Alsin (ALS2) is a human protein whose loss causes inherited, early-onset motor neuron disease. The site considered here is a mostly helical surface that mixes positively charged side chains with aromatic and aliphatic ones, and the binder is an antibody Fv.

The target segment: GYIASLHELATTERRFYSKLSDIKSQILRPLLSLENLGTTTTVQLLQEVASRFSKLCYLIGQHGASLSSFLHGVKEARSLVILKHSSLFLDSYTEYCTSITNFLVMGGFQLLAKPAIDFLNKNQELLQDLSEVNDENTQLMEILNTLFFLPIRRLHNYAKVLLKLATCFEVASPEYQKLQDSSSCYECLALHLGRK

The starting antibody: VH: EVQLVESGAEVKKPGSSVKVSCKASGGTFRDYAISWVRQAPGQGPEWMGGIIPIFGSARYAPKFQGRVTITADDFAGTVYMELSSLRSEDTAMYYCARESYWEDYFDYWGKGTTVTVSS VL: QSVLTQPPSVSAAPGQKVTISCSGSSSNIGEKYVSWYQQLPGTAPKLLIYDNKYRPSGIPDRFSGSKSGTSATLGITGLQTGDEANYYCGTWDSSLSAGYVFGGGTKLTVL

A model of the two together, with the target as the first chain:
């Protein structure tokens, strides 16, 4: 029912936040702290990725915390932040995915300097764990691609949970229509970003 | 360019309360953590607490827990800080500051507003 | 008393170099990223260094930062009279239930 779907959203958001937080603290911040990272252009593109990743991570963490508070109070579905402020979420995901796509199109992680490549190789088991890639033969660059595109998978999950929430309301109700429309927006964005 | 603007200077009596506001111009700040930082004359800055307007929940430094209330008007894009039971030690410059998404520093600061507590 | 300890003042002539120290503990500088803020007379603080050593856009490279153990250092080379200001370190402190702490400040005088 309604409460069960909210618990699902809250639980999965906290799990997603934990994963993003680990990527930020264990991979991105140490990587960007290295003395020699690469050419000026490569470094600028990676810094933009990190900036947009950090904004997204921050948004997801705050959303997870707000859902815990939301569950303790009796709140209307229309006050859910992913509905009320959906453009913020959609824009943050779009900005991040654009930044990682730009970085990868220009050569990506392969153009980093040796100390950066060595850091990534040294952390390959952690990267594989975080990316949830099960094939032990997967190459480092594929692991990195999978890892940094996890947010597209999360958009699909938002769309699914919003549909589950919608089923808790009458089809003719304004709540049903808002939840259905929002689910369609998140799914449409996920498909658009996935083609890139 | 983002600019943060606090409300005007205030003179208050001991025991009263003060409420100051902070509004962004040249951009949005509803999805950023906005902190309140005060600085007494001749002293260093002191973090009081902060809020992200769209989420509405505030965090407070332990020193100010129970005396400070930080709120936001999401529609107006305005953050408020109310400090109660004012004492002469509360005389200071009060700044709003925007937290970076790295969460470790304040990248934009308001010009500050003076609160003077005198009998 | 500040959680982060800075010398109250430093001075040097134009063109010279100074360093400003910031001493903390394992619950702050030891495990968190350090930032530095410049406060010119009569103005609000301004971010000078973030993540221990990086400069925001517009900050010249004669400003540098470093961290070792539970201490951080701000370096300023090629001193100019316009650098005369108060300088504050800042970081999160886990012992204060995620509270942000600043140093007491260092007044730089350019003679």
């Amino acid at each position: 029912g309604y409460i069960a779907s909210l618990h699902e959203l809250a639980t999965t958001e906290r799990r997603f936040y934990s994963k993003l937080s680990d990527i930020k603290s264990q991979i991105l911040r140490p990587l960007l702290s290295l003395e020699n990272l690469g050419t000026t252009t490569t470094v600028q593109l990676l810094q933009e990725v990190a900036s947009r990743f950090s904004k997204l991570c921050y948004l997801i963490g705050q959303h997870g915390a707000s859902l815990s508070s939301f569950l303790h109070g009796v709140k209307e579905a229309r006050s859910l932040v992913i509905l009320k402020h959906s453009s913020l979420f959609l824009d943050s995901y779009t900005e991040y995915c654009t930044s990682i796509t730009n970085f990868l199109v220009m050569g990506g992680f392969q153009l980093l300097a040796k100390p950066a490549i060595d850091f990534l190789n040294k952390n390959q088991e952690l990267l594989q764990d975080l990316s949830e890639v099960n094939d032990e033969n997967t190459q480092l660059m594929e692991i990195l691609n999978t890892l940094f595109f996890l947010p597209i998978r999360r958009l699909h999950n938002y769309a699914k949970v919003l549909l589950k929430l919608a089923t808790c309301f009458e089809v003719a109700s304004p709540e049903y229509q808002k939840l259905q429309d929002s689910s369609s927006c998140y799914e449409c964005l996920a498909l658009h970003l996935g083609r890139k | 360019e983002v600019q943060l603007v606090e409300s005007g200077a205030e003179v208050k009596k001991p025991g009263s309360s003060v409420k100051v506001s902070c509004k962004a111009s040249g951009g949005t700040f509803r999805d950023y953590a906005i902190s309140w930082v005060r600085q007494a004359p001749g002293q260093g800055p002191e973090w009081m607490g902060g809020i992200i307007p769209i989420f509405g929940s505030a965090r407070y430094a332990p020193k100010f827990q129970g005396r400070v209330t930080i709120t936001a008007d999401d529609f107006a894009g305005t953050v408020y800080m109310e400090l109660s039971s004012l004492r002469s030690e509360d005389t200071a410059m009060y700044y709003c500051a925007r937290e970076s998404y790295w969460e470790d520093y304040f990248d934009y600061w308001g010009k500050g507003t003076t609160v003077t507590v005198s009998s | 008393q500040s959680v982060l300890t800075q010398p109250p003042s430093v001075s040097a002539a134009p063109g010279q170099k100074v360093t400003i120290s910031c001493s903390g503990s394992s619950s702050n500088i030891g495990e968190k990223y350090v930032s530095w803020y410049q406060q010119l007379p009569g103005t609000a603080p301004k971010l000078l260094i973030y993540d221990n050593k990086y400069r925001p856009s517009g900050i010249p490279d004669r400003f540098s930062g470093s961290k070792s153990g539970t201490s951080a250092t701000l370096g300023i080379t090629g001193l100019q009279t316009g650098d005369e200001a108060n300088y504050y370190c800042g970081t999160w402190d886990s012992s204060l239930s995620a509270g942000y702490v600043f140093g007491g400040g260092t007044k730089l005088t350019v003679l």

Every structure and binding change below comes from a computational model judging predicted interfaces, not from measurement. Residues are numbered sequentially along each chain rather than by an antibody scheme.

In the starting complex, heavy-chain Phe55 lies among target Leu59, Gln62, His63, Ser66 and Val81, while heavy-chain Tyr101 and Trp102 cover a patch that includes target Lys24, Arg29, Ser54 and Tyr58. Heavy-chain Asp31 pairs with target Lys55, and light-chain Tyr33 and Asp51 meet target Arg29. Each variant is built on the best design so far, called the template, and compared with it.

Does heavy-chain R59K/E103M with light-chain Y54R sacrifice binding strength? No, predicted strength improves, and this becomes the template. Heavy-chain Met103 rests against target Tyr58 as the glutamate did, and position 59 has no lasting contact either way. Light-chain Arg54 keeps a hydrogen bond to the backbone of target Leu32 but lets go of Ser33, while the backbone of heavy-chain Tyr101 gains one to target Lys24. No single substitution can take the credit.

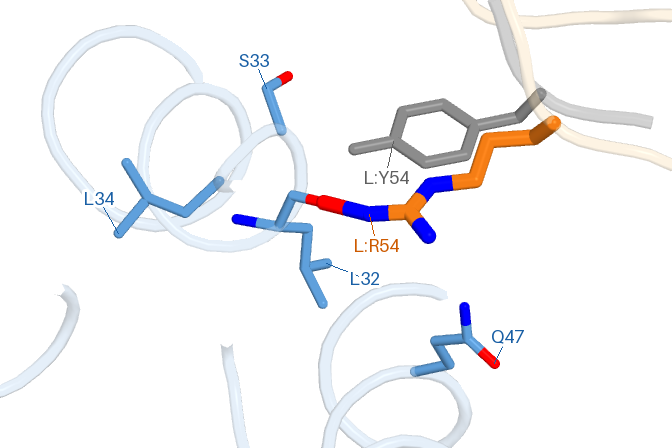
Light-chain Y54R, with the old side chain gray, the new one orange, and target Leu32, Ser33, Leu34 and Gln47 blue. Throughout, dashed lines are the polar contacts of just the one model drawn; the text goes by what most predictions agree on, which may be fewer bonds.

Does light-chain Y33Q leave affinity intact? No, predicted affinity drops sharply. The tyrosine lay against target Arg29, and with glutamine the antibody can no longer be placed reliably. An aromatic ring offers arginine a broad, flat face, which a flexible amide probably cannot replace.

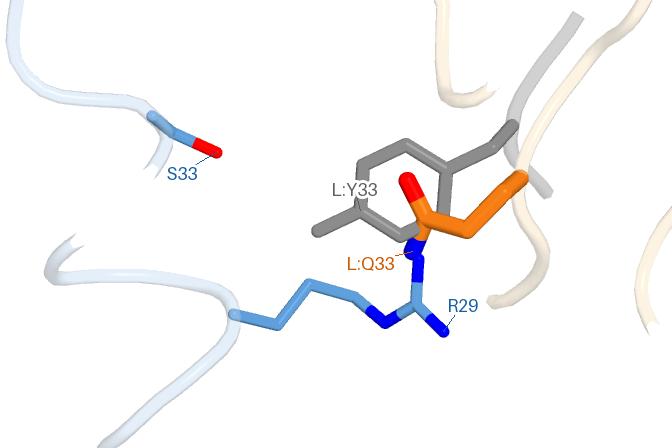
Light-chain Y33Q beside target Arg29 and Ser33.

Would a variant with heavy-chain F55I and light-chain D51Q outcompete the template? No, it is predicted to lose badly, with no trustworthy binding geometry. It gives up both the ring that touched target Leu59, Gln62, His63 and Val81 and the charge that paired with target Arg29. Either loss could be responsible.

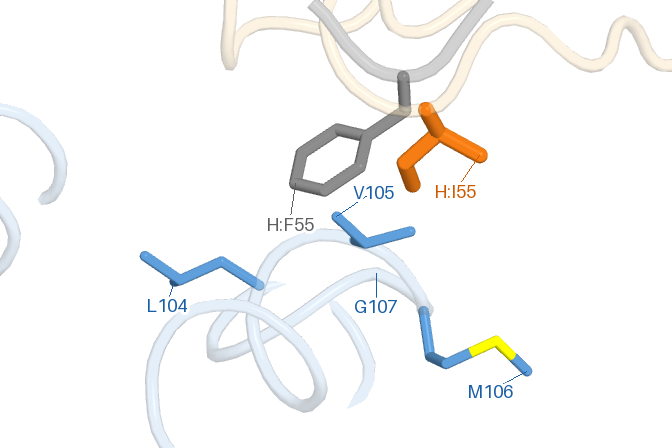
Heavy-chain F55I, with the old binder laid onto the new pose, near target Leu104, Val105, Met106 and Gly107.

If heavy-chain A33S/M103E went into the binder, would the complex be more or less stable? More stable, the model predicts, so both substitutions carry forward. Serine only grazes target Tyr58, as alanine did. The restored glutamate stays against that ring and adds a salt bridge to target Lys24, something methionine cannot do and a plausible contributor to the gain.

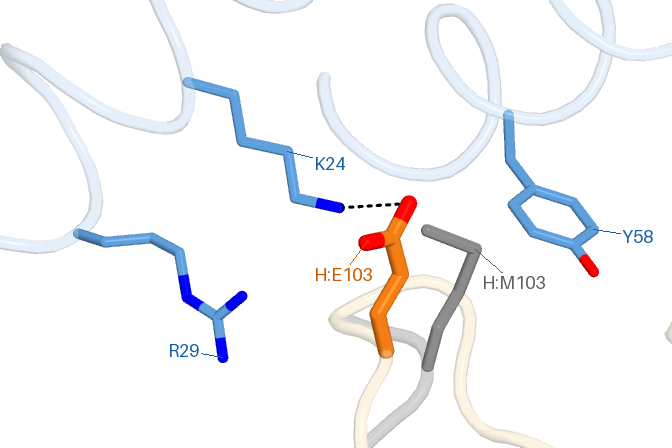
Heavy-chain M103E among target Lys24, Arg29 and Tyr58.

Might heavy-chain F55T with light-chain Y33E be expected to bind more poorly? Yes, far poorer binding is expected, and no convincing complex emerges. The variant removes one ring from target Gln62, His63 and Val81 and another from target Arg29. Glutamate could in principle pair with that arginine, but it does not rescue this combination.

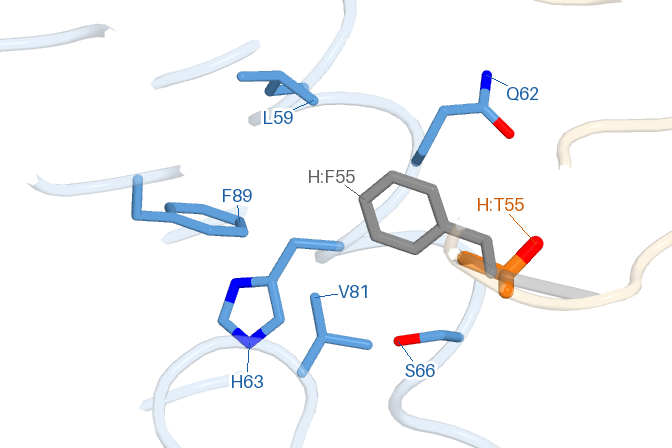
Heavy-chain F55T with target residues including Leu59, Gln62, His63 and Val81.

Does heavy-chain D31E/S33A sacrifice binding strength? No, computed strength improves, and the template takes both. Glutamate keeps aspartate's salt bridge to target Lys55 and its contact with Leu88, while alanine still just brushes target Tyr58. Heavy-chain Arg30 now reaches target Leu88, and the heavy-chain CDR3 backbone trades a hydrogen bond with target Lys24 for one with Ser54. The longer acid may let the loops settle better, though it was not tested alone.

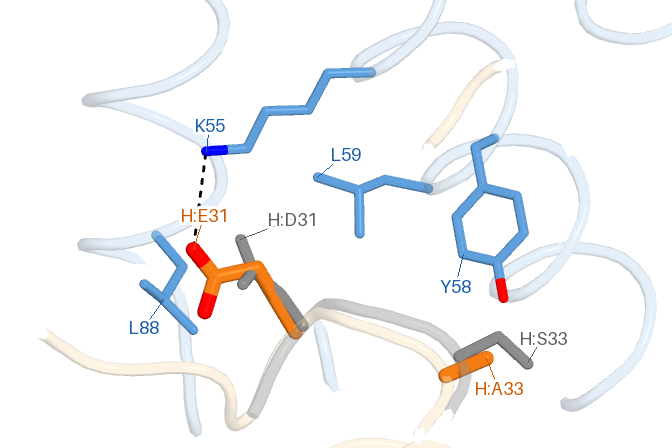
Heavy-chain D31E/S33A beside target Lys55, Tyr58, Leu59 and Leu88.

Does heavy-chain Y32W with light-chain E31N/W92Y leave affinity intact? No, modelled affinity falls steeply. None of these positions holds the target before or after, so the effect is presumably indirect. Among scattered gains and losses elsewhere, heavy-chain Asp74 loses its salt bridge to target Lys84 and its packing against His85.

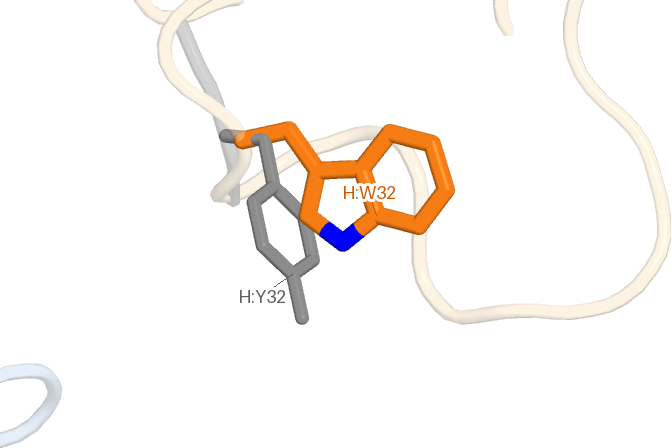
Heavy-chain Y32W, with no target residue close enough to draw.

Would heavy-chain R98K with light-chain E31N/K32R outcompete the template? No, it should lose by a wide predicted margin. Again, neither the old nor the new side chains engage the target steadily. Heavy-chain Arg30 and Ile54 leave target Leu88, and the bridge to target Lys84 breaks, although other contacts form. Even mild substitutions may shift how the loops sit.

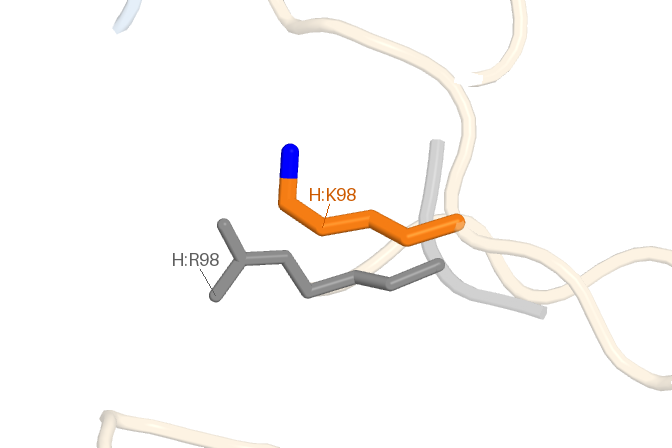
Heavy-chain R98K, with no target residue in drawing range.

With heavy-chain E31I/A33Y/I52T, would the complex be more or less stable? Less stable, by prediction. Isoleucine still touches target Lys55 and Leu88 but cannot form the salt bridge, and the bulky new tyrosine only skims target Tyr58. Threonine adds a hydrogen bond to Tyr58 while losing target Gln62. The missing charge pair is one plausible cost among several.

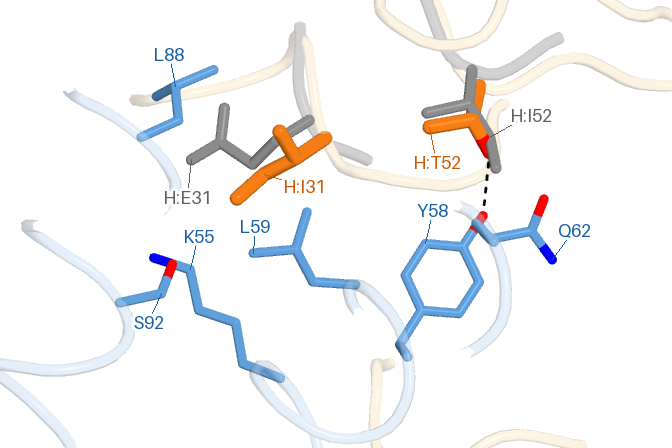
Heavy-chain E31I/I52T with target residues including Lys55, Tyr58, Gln62 and Leu88.

Might the heavy-chain E31D/S100Q variant bind more poorly? Yes, much poorer binding is expected, and its placement becomes uncertain. Heavy-chain Glu31 paired with target Lys55, but so did aspartate in earlier templates. Suspicion therefore leans toward position 100, where serine had no stable target contact and a larger residue might disturb the loop.

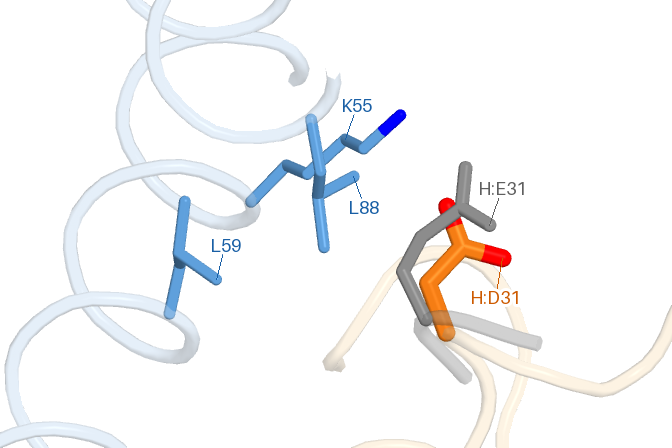
Heavy-chain E31D near target Lys55, Leu59 and Leu88.

Does heavy-chain Y32H/S57T with light-chain E31N sacrifice binding strength? No, predicted strength is roughly preserved, and the template stays unchanged. The histidine comes just within reach of target Tyr58, while the other substitutions make no regular contact. Elsewhere, new hydrogen bonds to target Tyr58 and Lys75 may offset those lost to Lys24, Arg29 and Ser54.

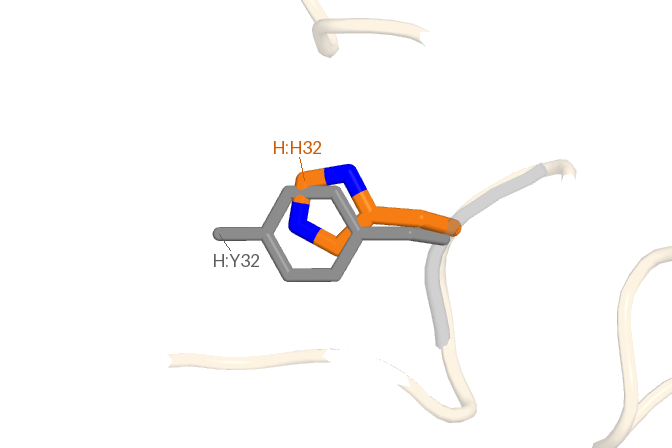
Heavy-chain Y32H, with no target residue near enough to show.

Does heavy-chain E103G with light-chain E31N/S35N leave affinity intact? Predicted affinity actually rises slightly, making this the template. Glycine gives up the contact with target Tyr58 and only grazes Arg29, which loses its salt bridge to heavy-chain Asp104. Meanwhile, heavy-chain Trp102 gains target Leu28 and a backbone hydrogen bond to Lys24. Glycine's flexibility may help the tryptophan settle, but the light-chain substitutions, which make no steady contact, could also matter.

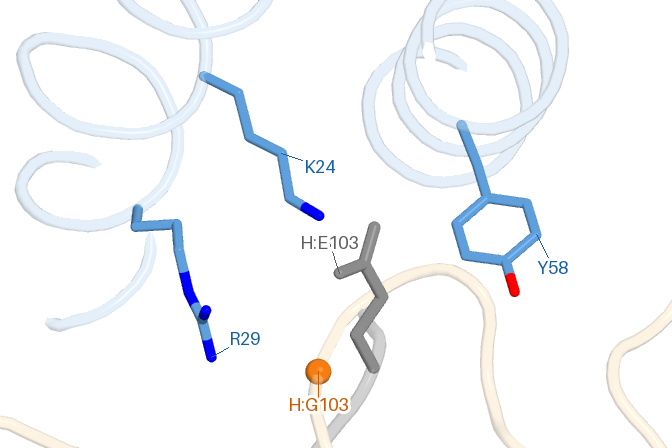
Heavy-chain E103G beside target Lys24, Arg29 and Tyr58.

Would heavy-chain F55S/Y101W/W102V outcompete the template? No, the model has it losing heavily. Tryptophan at 101 preserves the tyrosine's contacts, but serine at 55 loses nearly all of phenylalanine's. Valine at 102 reaches only target Ser51, where tryptophan spanned Lys24, Leu28, Arg29, Leu32 and Ala50. The two shrunken side chains are the likeliest explanation.

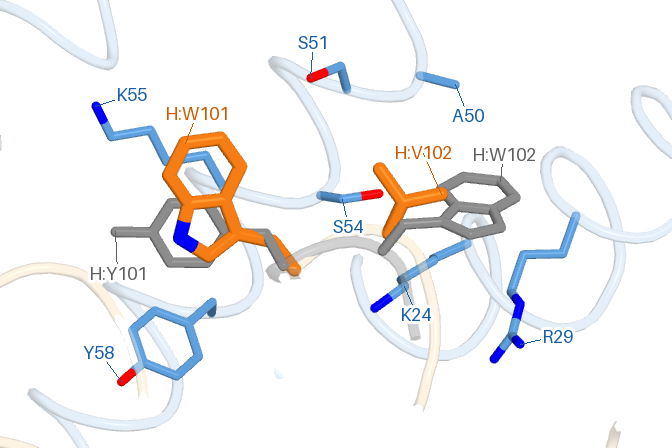
Heavy-chain Y101W/W102V with target residues including Lys24, Arg29, Ser51 and Tyr58.

If heavy-chain A33W and light-chain Y33Q/K53H went in, would the complex be more or less stable? Far less stable, as computed. The tryptophan gets no more purchase on target Tyr58 than alanine had, glutamine abandons target Arg29, and histidine forfeits lysine's salt bridge to target Glu35. Light-chain Y33Q was very damaging alone, so it may explain much of this.

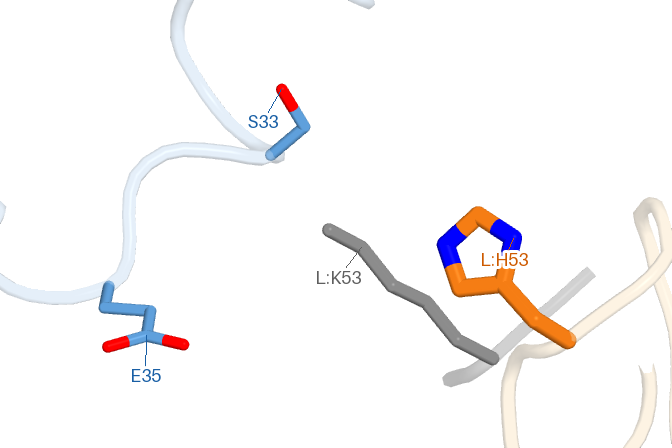
Light-chain K53H near target Ser33 and Glu35.

Might heavy-chain Y32W/R98K with light-chain N35S be expected to bind more poorly? No, it is expected to bind slightly better, and it becomes the template. None of the three positions contacts the target steadily, but heavy-chain Ala33 now sits against target Tyr58, and light-chain Arg54 against target Leu32. Both heavy-chain substitutions appeared earlier in much weaker variants, suggesting that their companions or the surrounding sequence made the difference.

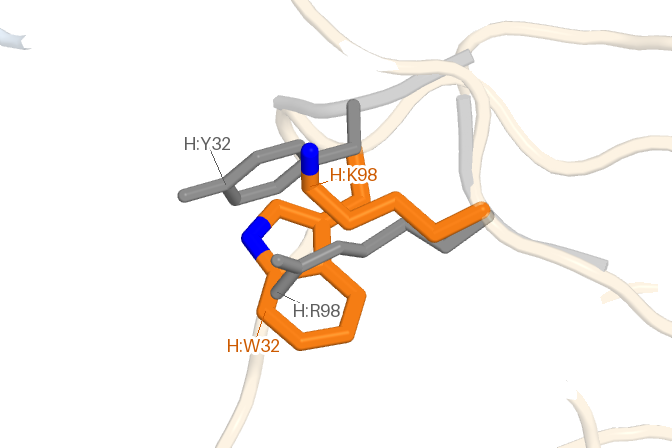
Heavy-chain Y32W/R98K, with no target residue close enough to appear.

Does heavy-chain W32H/G103E/Y105W sacrifice binding strength? Yes, a great deal of predicted strength is lost. Histidine stays off the target, glutamate returns to target Tyr58, and the new tryptophan edges up to target Arg29. Salt bridges to target Arg29 and Glu35 reappear, while some packing on Lys55, Tyr58 and Val81 disappears. These mixed changes do not explain so large a drop.

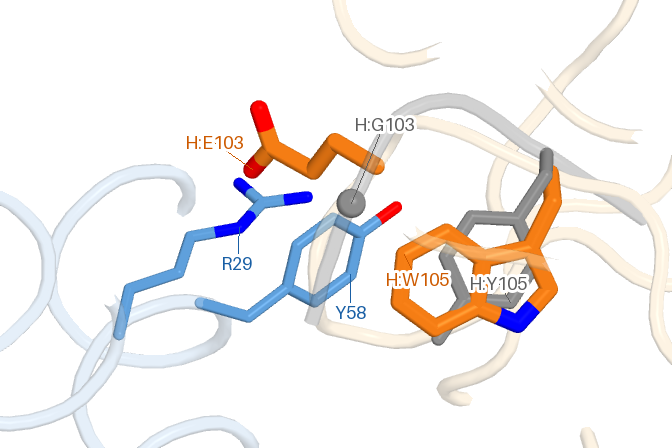
Heavy-chain G103E/Y105W beside target Arg29 and Tyr58.

Does light-chain D51Y/R54I leave affinity intact? No, computed affinity drops a long way. Tyrosine touches and hydrogen-bonds target Arg29 but lacks aspartate's charge, and isoleucine contacts target Ser33 where arginine met Leu32. A neutral partner may be a poor replacement for the salt bridge, though the two substitutions cannot be separated here.

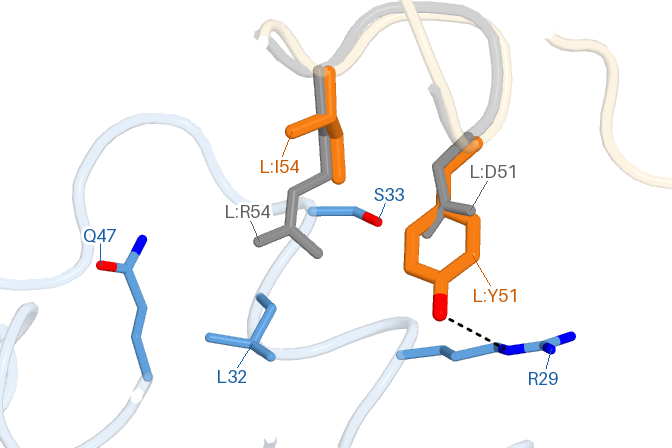
Light-chain D51Y/R54I with target Arg29, Leu32, Ser33 and Gln47.

The best design overall is the template that emerged from heavy-chain Y32W/R98K with light-chain N35S. Relative to the start, it carries heavy-chain D31E/Y32W/R59K/R98K/E103G and light-chain E31N/Y54R, and it is predicted to bind far better, with a confidently modelled interface.

Its sequence: VH: EVQLVESGAEVKKPGSSVKVSCKASGGTFREWAISWVRQAPGQGPEWMGGIIPIFGSAKYAPKFQGRVTITADDFAGTVYMELSSLRSEDTAMYYCAKESYWGDYFDYWGKGTTVTVSS VL: QSVLTQPPSVSAAPGQKVTISCSGSSSNIGNKYVSWYQQLPGTAPKLLIYDNKRRPSGIPDRFSGSKSGTSATLGITGLQTGDEANYYCGTWDSSLSAGYVFGGGTKLTVL

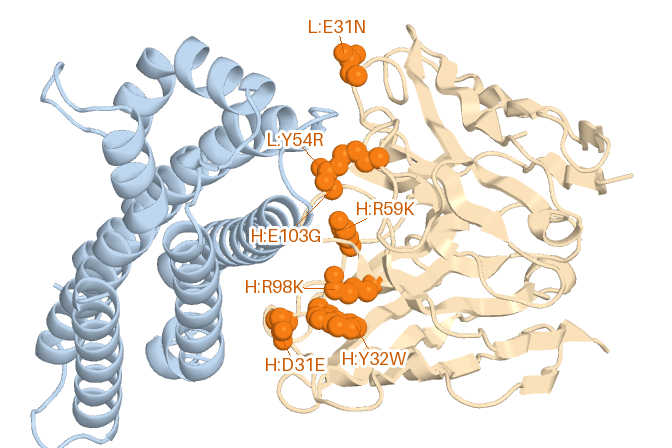
The whole final complex, with the target pale blue, the binder pale orange, and side chains that differ from the start as orange spheres.

Against this target, the predictions favor broad aromatic contacts backed by well-placed acids. Heavy-chain Phe55 covers target Gln62, His63 and Val81, heavy-chain Tyr101 lies along target Ser54, Lys55 and Tyr58, and heavy-chain Trp102 spreads over the patch around target Leu28. Target Arg29 is best served by both a ring, light-chain Tyr33, and an acid, light-chain Asp51. Heavy-chain Glu31 and Asp74 answer target Lys55 and Lys84, while heavy-chain Ile52, Ile54 and Phe75 add nonpolar packing.

The predictions also favor a small residue at heavy-chain 33 and accept glycine at heavy-chain 103. They argue against removing the interface rings, most directly light-chain Tyr33, and against neutralizing the acids facing target Arg29 and Lys55, although that evidence comes from combined substitutions. Loop positions that make no target contact deserve caution too, since changing them brought anything from a slight predicted gain to a large loss.